# Designing a minibinder against an Acinetobacter PIN domain nuclease

The target is the PIN domain nuclease of an Acinetobacter toxin-antitoxin system.

Target sequence: MRILIDTHILLWALHAPEKLSEKQIHALENSANQIFVSSISIAELMIKCSIGKLQIDGNLLDFVQQLGFEYLDYNAQSAMGLKDLPFIHRDPFDRMLITQANYHHCILMSNDEVIQRYDCKVF

Starting binder sequence: VSEEYRRARRRLERLLREVPIRSAQARRVAVFAETFLARSGDEGRPLPPSVLRRAYERVRRAAAAQ

Computed backbone of the complex, before any changes:
Amino acid sequence: MRILIDTHILLWALHAPEKLSEKQIHALENSANQIFVSSISIAELMIKCSIGKLQIDGNLLDFVQQLGFEYLDYNAQSAMGLKDLPFIHRDPFDRMLITQANYHHCILMSNDEVIQRYDCKVF
Amino acid sequence: VSEEYRRARRRLERLLREVPIRSAQARRVAVFAETFLARSGDEGRPLPPSVLRRAYERVRRAAAAQ
């Protein structure tokens, strides 16, 4: 499977893995799956750190590398998808991740049940 | 912390030290197991022993499969 993880899944994998379901852990541990980490999720986390709302102990980039996850940059083509994406009371980071998952043909891993209201494959 | 917790933690720590990591699958499983240990020990809030035992079993299975 090609799986794009959302920002909360990434943060939980790093600091609170007990919050991941067994199904999510199994999928993330399976080396047959390609696991993508969005540059948008990195930006969201860094913004929260910069305003004092989050502290990340350790090296996030080393953790992603050790797991063999792949970075996925948010490109112009993905951003074009925002124009026609329904506005269902979500923050812009979640909406960008949905467009990125659709453009790259990824399954989006998230615990946000509202994402199922979008035309998006959800894990 | 309970003795059940201490036993589960020691078992997992020992397994991670002794098992050679030779595959991408085993590496991912080991990194997650180390993350469970770090989360449990660093914050003074131990995870349930069952969580550590499940992590132990995943490491053991991944090691056996490599």
């Amino acid at each position: 499977m090609r799986i794009l993880i959302d920002t909360h899944i990434l943060l939980w994998a790093l600091h609170a893995p007990e919050k991941l379901s067994e199904k999510q852990i199994h999928a993330l541990e399976n080396s047959a799956n390609q696991i993508f980490v969005s540059s948008i999720s990195i930006a969201e986390l860094m913004i929260k750190c910069s305003i004092g709302k989050l502290q990340i102990d350790g090296n996030l980039l080393d953790f992603v590398q050790q797991l063999g996850f792949e970075y996925l940059d948010y490109n112009a083509q993905s951003a074009m998808g925002l124009k026609d994406l329904p506005f269902i009371h979500r923050d812009p980071f979640d909406r960008m991740l949905i467009t990125q998952a659709n453009y790259h043909h990824c399954i989006l891993m998230s615990n946000d049940e509202v994402i199922q209201r979008y035309d998006c494959k959800v894990f | 912390v309970s003795e059940e917790y201490r036993r589960a933690r020691r078992r997992l720590e020992r397994l991670l030290r002794e098992v050679p990591i030779r595959s991408a699958q085993a590496r991912r499983v080991a990194v997650f197991a180390e993350t469970f240990l770090a989360r449990s020990g660093d914050e003074g809030r131990p995870l349930p022993p069952s969580v550590l035992r499940r992590a132990y079993e995943r490491v053991r299975r991944a090691a056996a499969a490599q």

All structures here are modelled, and every effect on binding is a prediction rather than a measurement.

## The faces of helices 2 and 3

Trial 1 makes A24G/R27Y/R28K in helix 2 of the starting binder, the current lead. A24 and R27 only graze target S31 and Q66, respectively, while R28 hydrogen-bonds to the backbone of target L28, N30, N33 and L67. The variant ranks lower. G24 still grazes S31, Y27 has no stable partner, and K28 lies against target E29 and S31 without those bonds. Lysine probably cannot reproduce arginine's spread of hydrogen-bond donors, although the other edits may contribute.

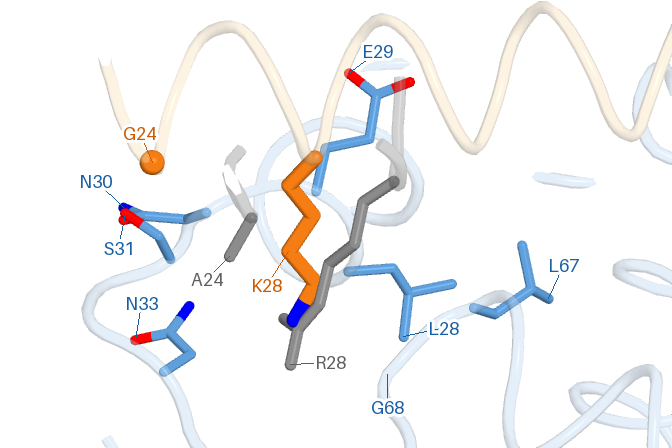
R28K and A24G near target L28 to S31, N33, L67 and G68, with old side chains gray, new ones orange and target residues blue. Dashes in these pictures mark polar contacts in a single prediction; the description keeps to bonds found in a majority of the models.

In trial 2, R58K alters a helix 3 arginine that forms salt bridges with target E22 and E29 and rests on target I25. Predicted affinity decreases. K58 keeps the bridges but loses I25, suggesting that arginine's reach and flat end matter alongside its charge.

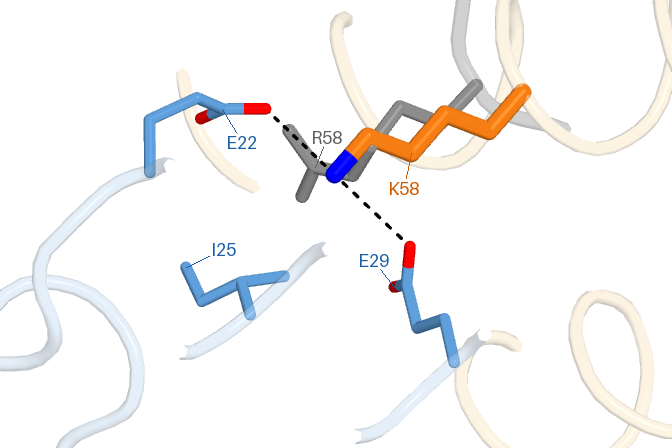
R58K with target E22, I25 and E29.

Trial 3 introduces F32I in helix 2, where the phenylalanine meets target A13, L28, E29 and L67. Predicted binding is improved, and the variant becomes the current lead. I32 retains only E29 and L67, while binder T35 gains target L14. A compact side chain may let the helix settle more comfortably than a ring does.

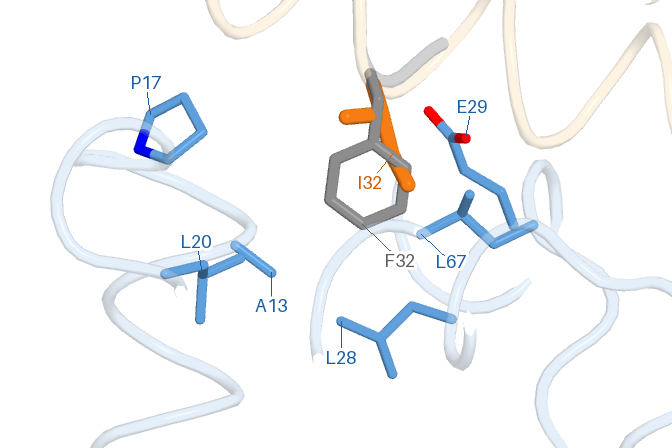
F32I among target A13, P17, L20, L28, E29 and L67.

V29I, in trial 4, enlarges a helix 2 valine lying against target E29. It underperforms the current lead in silico. I29 touches the same glutamate and nothing new, so the contacts do not explain the decline.

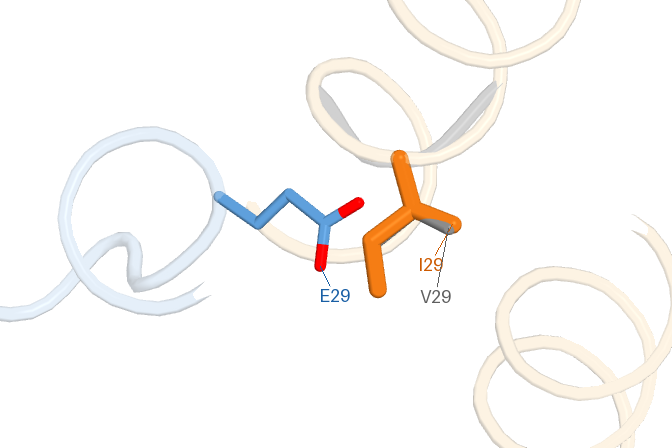
V29I beside target E29.

## Helix 2 from target S31 to E18

Trial 5 combines Q25E/I32V/R39M. Binder Q25 hydrogen-bonds to target S31 and the backbone of target E29, I32 touches target E29 and L67, and R39 lies against target P17 and forms a salt bridge with E18. The variant ranks far lower, with no reliable placement on the target. Glutamate lacks glutamine's donor group, valine is smaller than isoleucine and methionine is uncharged; any of these could be responsible.

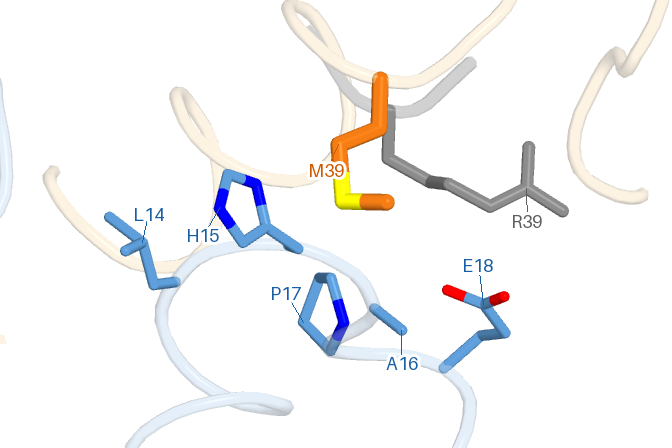
R39M near target L14 to E18, with the variant laid onto the earlier design's pose.

Trial 6 changes that E18-bridging arginine alone, with R39I. Predicted affinity decreases sharply. I39 sits against target L14, H15 and P17, and binder R45 picks up the bridge to E18, while binder R28 loses its bonds to the backbone of target N30 and L67. Hydrophobic contact here seems a poor substitute for a long, positive side chain.

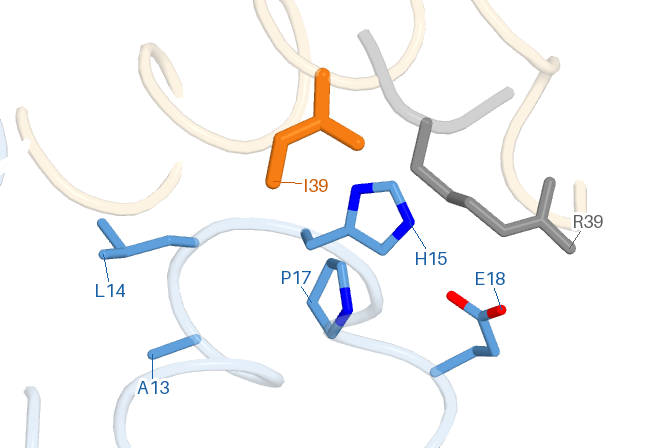
R39I with target A13, L14, H15, P17 and E18.

Q25D/F36L/R39T follows in trial 7. It replaces the binder glutamine bonded to target E29 and S31, the ring covering target P17, E18 and I25, and the arginine paired with E18. Predicted binding is greatly reduced, and the complex cannot be modelled with confidence. Losing a donor, an aromatic surface and a positive charge together may be too much, but their effects cannot be separated.

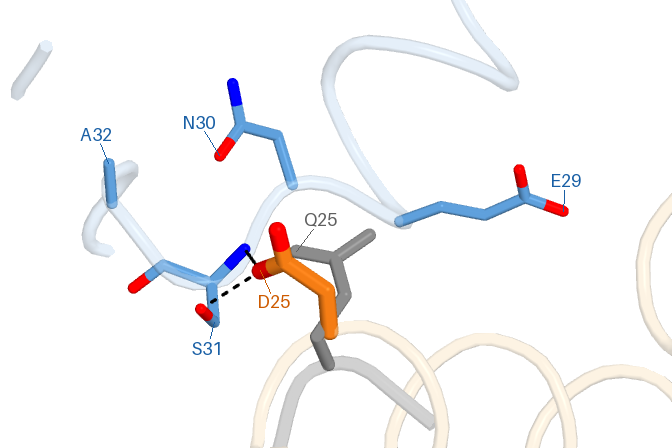
Q25D beside target E29, N30, S31 and A32.

Trial 8 tests R10E/V31F/T35L. Binder R10, in helix 1, has no lasting target contact; V31 touches target F63 and L67, and T35 touches target L14 and P17. The result ranks much lower. E10 stays out of contact and F31 adds target Q66, but L35 only brushes its neighbours and binder R28 no longer rests on L67. Crowding by the larger side chains is plausible, though the charge reversal may also matter.

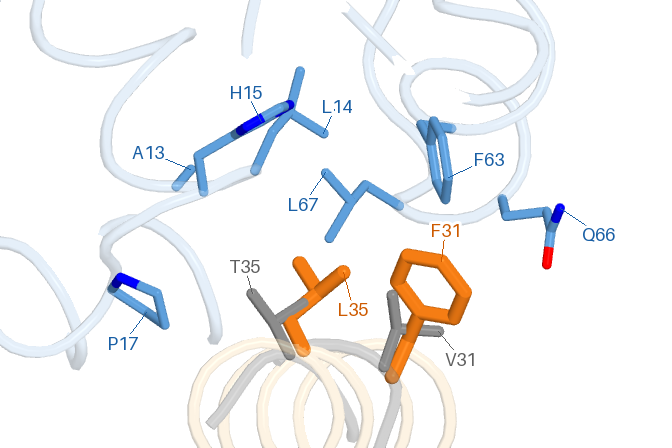
V31F and T35L near target L14, P17, F63, Q66 and L67.

## Helix 3 and the target's glutamates

In trial 9, R54K replaces a binder arginine paired with target E22. The variant underperforms in silico. K54 keeps that salt bridge, but binder R58 loses its own to E22, which suggests that the arginines work as a pair.

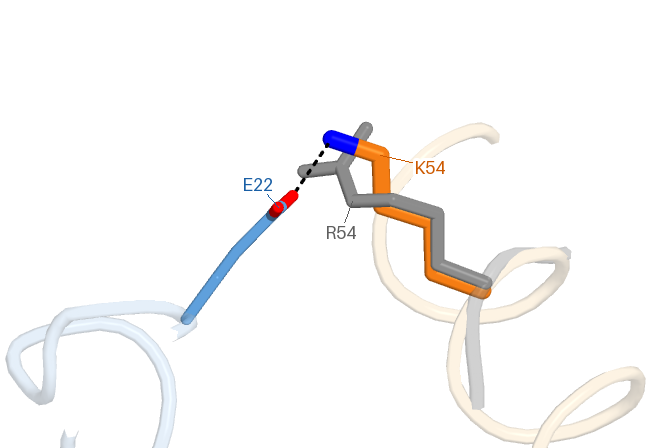
R54K beside target E22.

Trial 10 makes R58V, where the arginine bridges target E22 and E29 and touches target I25 and H26. Predicted affinity decreases steeply, and no dependable binding arrangement emerges. Valine offers neither charge nor reach, which probably explains why it costs more than lysine did.

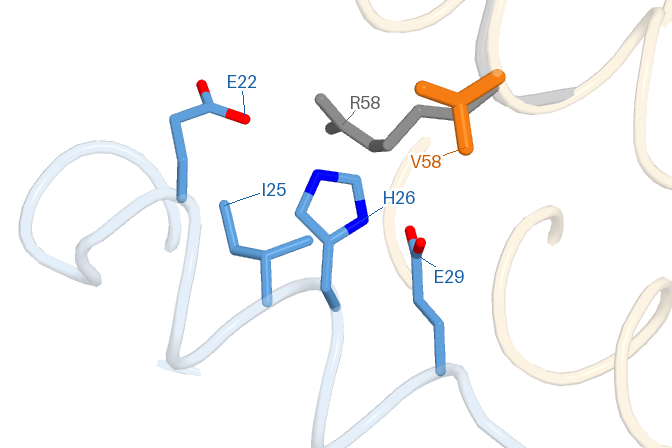
R58V near target E22, I25, H26 and E29, with the variant laid onto the earlier design's pose.

## The edge and centre of the helix 2 interface

Trial 11 applies A24L to the binder alanine that just brushes target S31. This ranks higher and becomes the current lead. L24 now rests against S31, although binder R28 gives up its bond to the backbone of target L28. Leucine likely fills space at the edge that alanine leaves open.

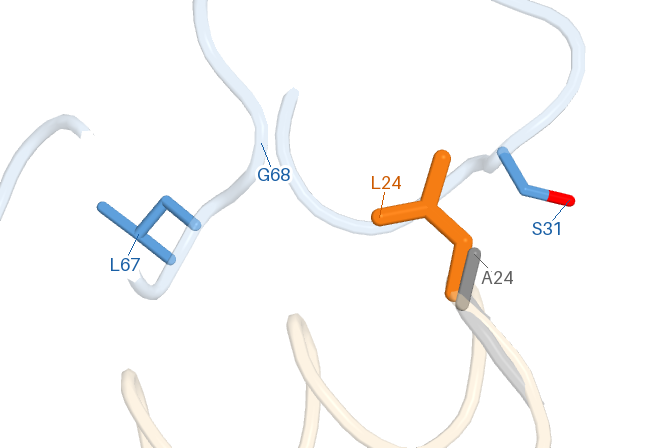
A24L with target S31, L67 and G68.

T35Q, in trial 12, lengthens the binder residue touching target L14 and P17. Predicted binding is essentially unchanged, so the current lead stays. Q35 also reaches target F63, but the added contact appears to bring little by itself.

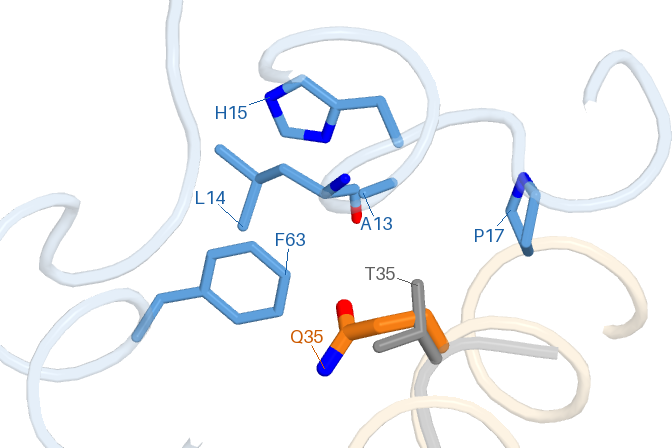
T35Q among target A13, L14, H15, P17 and F63.

Trial 13 makes T35Q/G44D/R53E. Binder T35 lies on target L14 and P17, whereas G44, in a loop, and R53, in helix 3, have no persistent target partners. The combination outperforms the current lead in silico and replaces it. Q35 again reaches F63, D44 and E53 remain out of contact, and binder R39 loses target P17. Since T35Q alone was neutral, the gain presumably involves one or both acidic residues, perhaps through the binder's own charge balance; the contacts do not account for it.

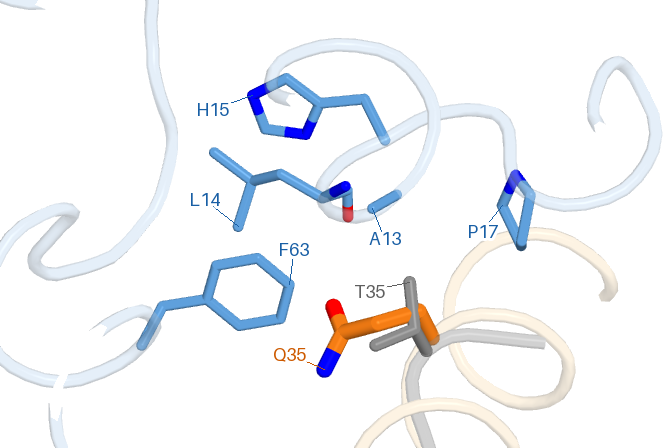
T35Q with target A13, L14, H15, P17 and F63.

In trial 14, I32Y replaces the isoleucine lying against target E29 and L67. Predicted binding is strongly reduced. Y32 touches target A13 and L28 as well, like the original phenylalanine, but binder F36 loses target I25 and binder R27 loses a bond to the backbone of target Q66. A ring here may displace neighbouring contacts, and the hydroxyl may be costly to bury.

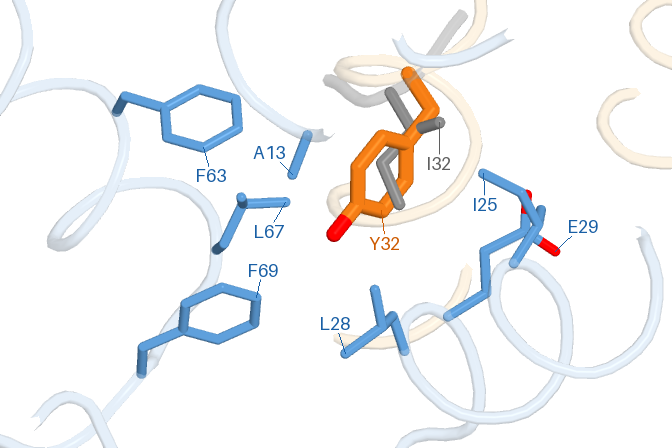
I32Y among target A13, I25, L28, E29, F63, L67 and F69.

Trial 15 introduces L24Y at the leucine resting on target S31. The variant ranks far lower. Y24 keeps S31 and hydrogen-bonds to the backbone of target G68, while binder R28 loses its bond to G68 and binder R27 its bond to Q66. Tyrosine seems to compete with an existing network rather than extend it.

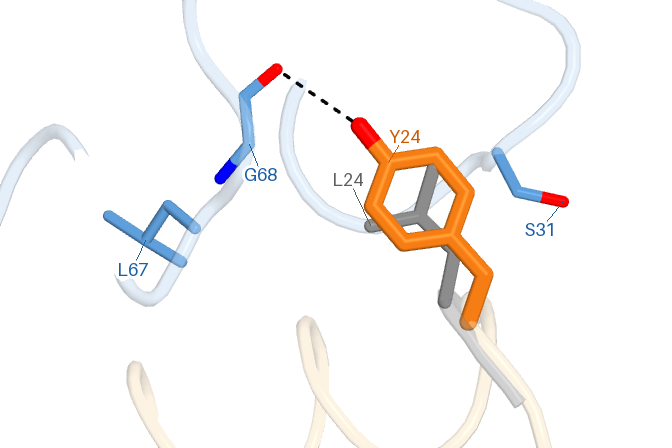
L24Y with target S31, L67 and G68.

Trial 16 combines L24I/V29E/L47I, at binder residues that touch target S31, E29 and E18, respectively. Predicted affinity decreases greatly, and the binder's position becomes uncertain. Repulsion between the new glutamate and target E29 is a plausible cause, though neither isoleucine is tested alone.

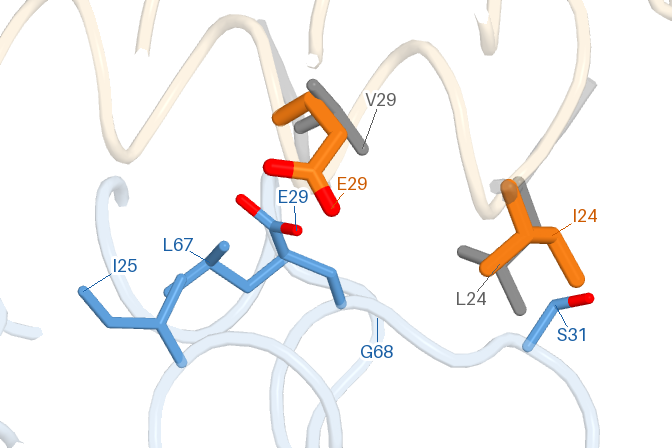
L24I and V29E near target I25, E29, S31, L67 and G68, with the variant laid onto the earlier design's pose.

In trial 17, R39K changes the binder arginine that lies against and bridges target E18. It ranks lower than the current lead. K39 preserves both interactions, so the contacts give no clear explanation. Arginine may simply engage the carboxylate better, although lysine is less costly than isoleucine was.

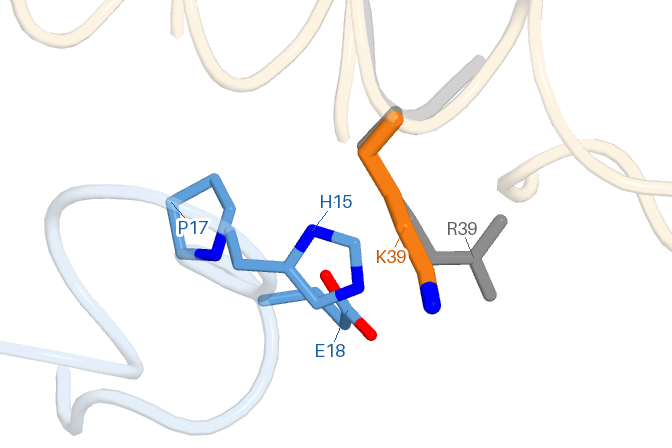
R39K with target H15, P17 and E18.

## The resulting interface

The best design comes from trial 13 and carries A24L/F32I/T35Q/G44D/R53E. It ranks far higher than the starting binder, and its interface is predicted with confidence.

Final binder sequence: VSEEYRRARRRLERLLREVPIRSLQARRVAVIAEQFLARSGDEDRPLPPSVLERAYERVRRAAAAQ

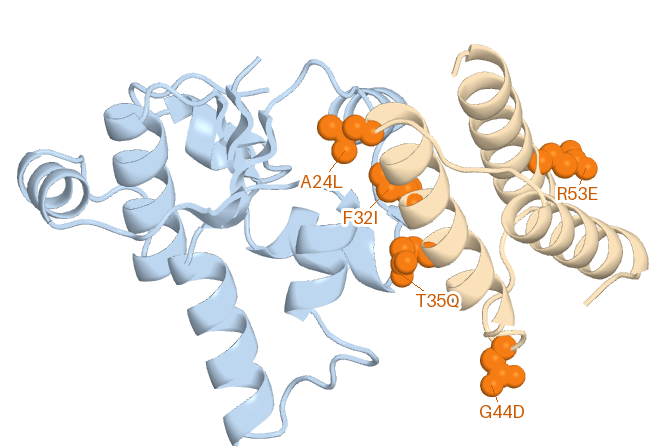
The whole final complex, with the target pale blue, the binder pale orange and side chains that differ from the start as orange spheres.

## What this target wants from a binder

The predictions favor arginine opposite the target's glutamates: binder R39 for E18, R54 for E22, and R58 for E22 and E29. Lysine ranks lower at each position, and hydrophobic replacements at 39 and 58 rank far lower. Binder R28 and Q25 supply hydrogen bonds to the target backbone around E29 to N33, with R28 also reaching L67 and G68. Both seem worth keeping, although they were changed only in combinations.

Among the binder's nonpolar positions, the models prefer moderate size: leucine at 24, valine at 29 and isoleucine at 32. Binder V31 against target F63 and L67, F36 over target P17, E18 and I25, and L47 beside E18 complete the surface, though none was tested singly. Position 35 accepts threonine or glutamine, and the best design pairs glutamine with acidic residues at 44 and 53, outside the interface.

The predictions argue against tyrosine at 24 or 32 and, more tentatively, against acids at 25 or 29 and added bulk at 31 and 35 together. Extra contacts are not enough if they displace those already holding helix 2 in place.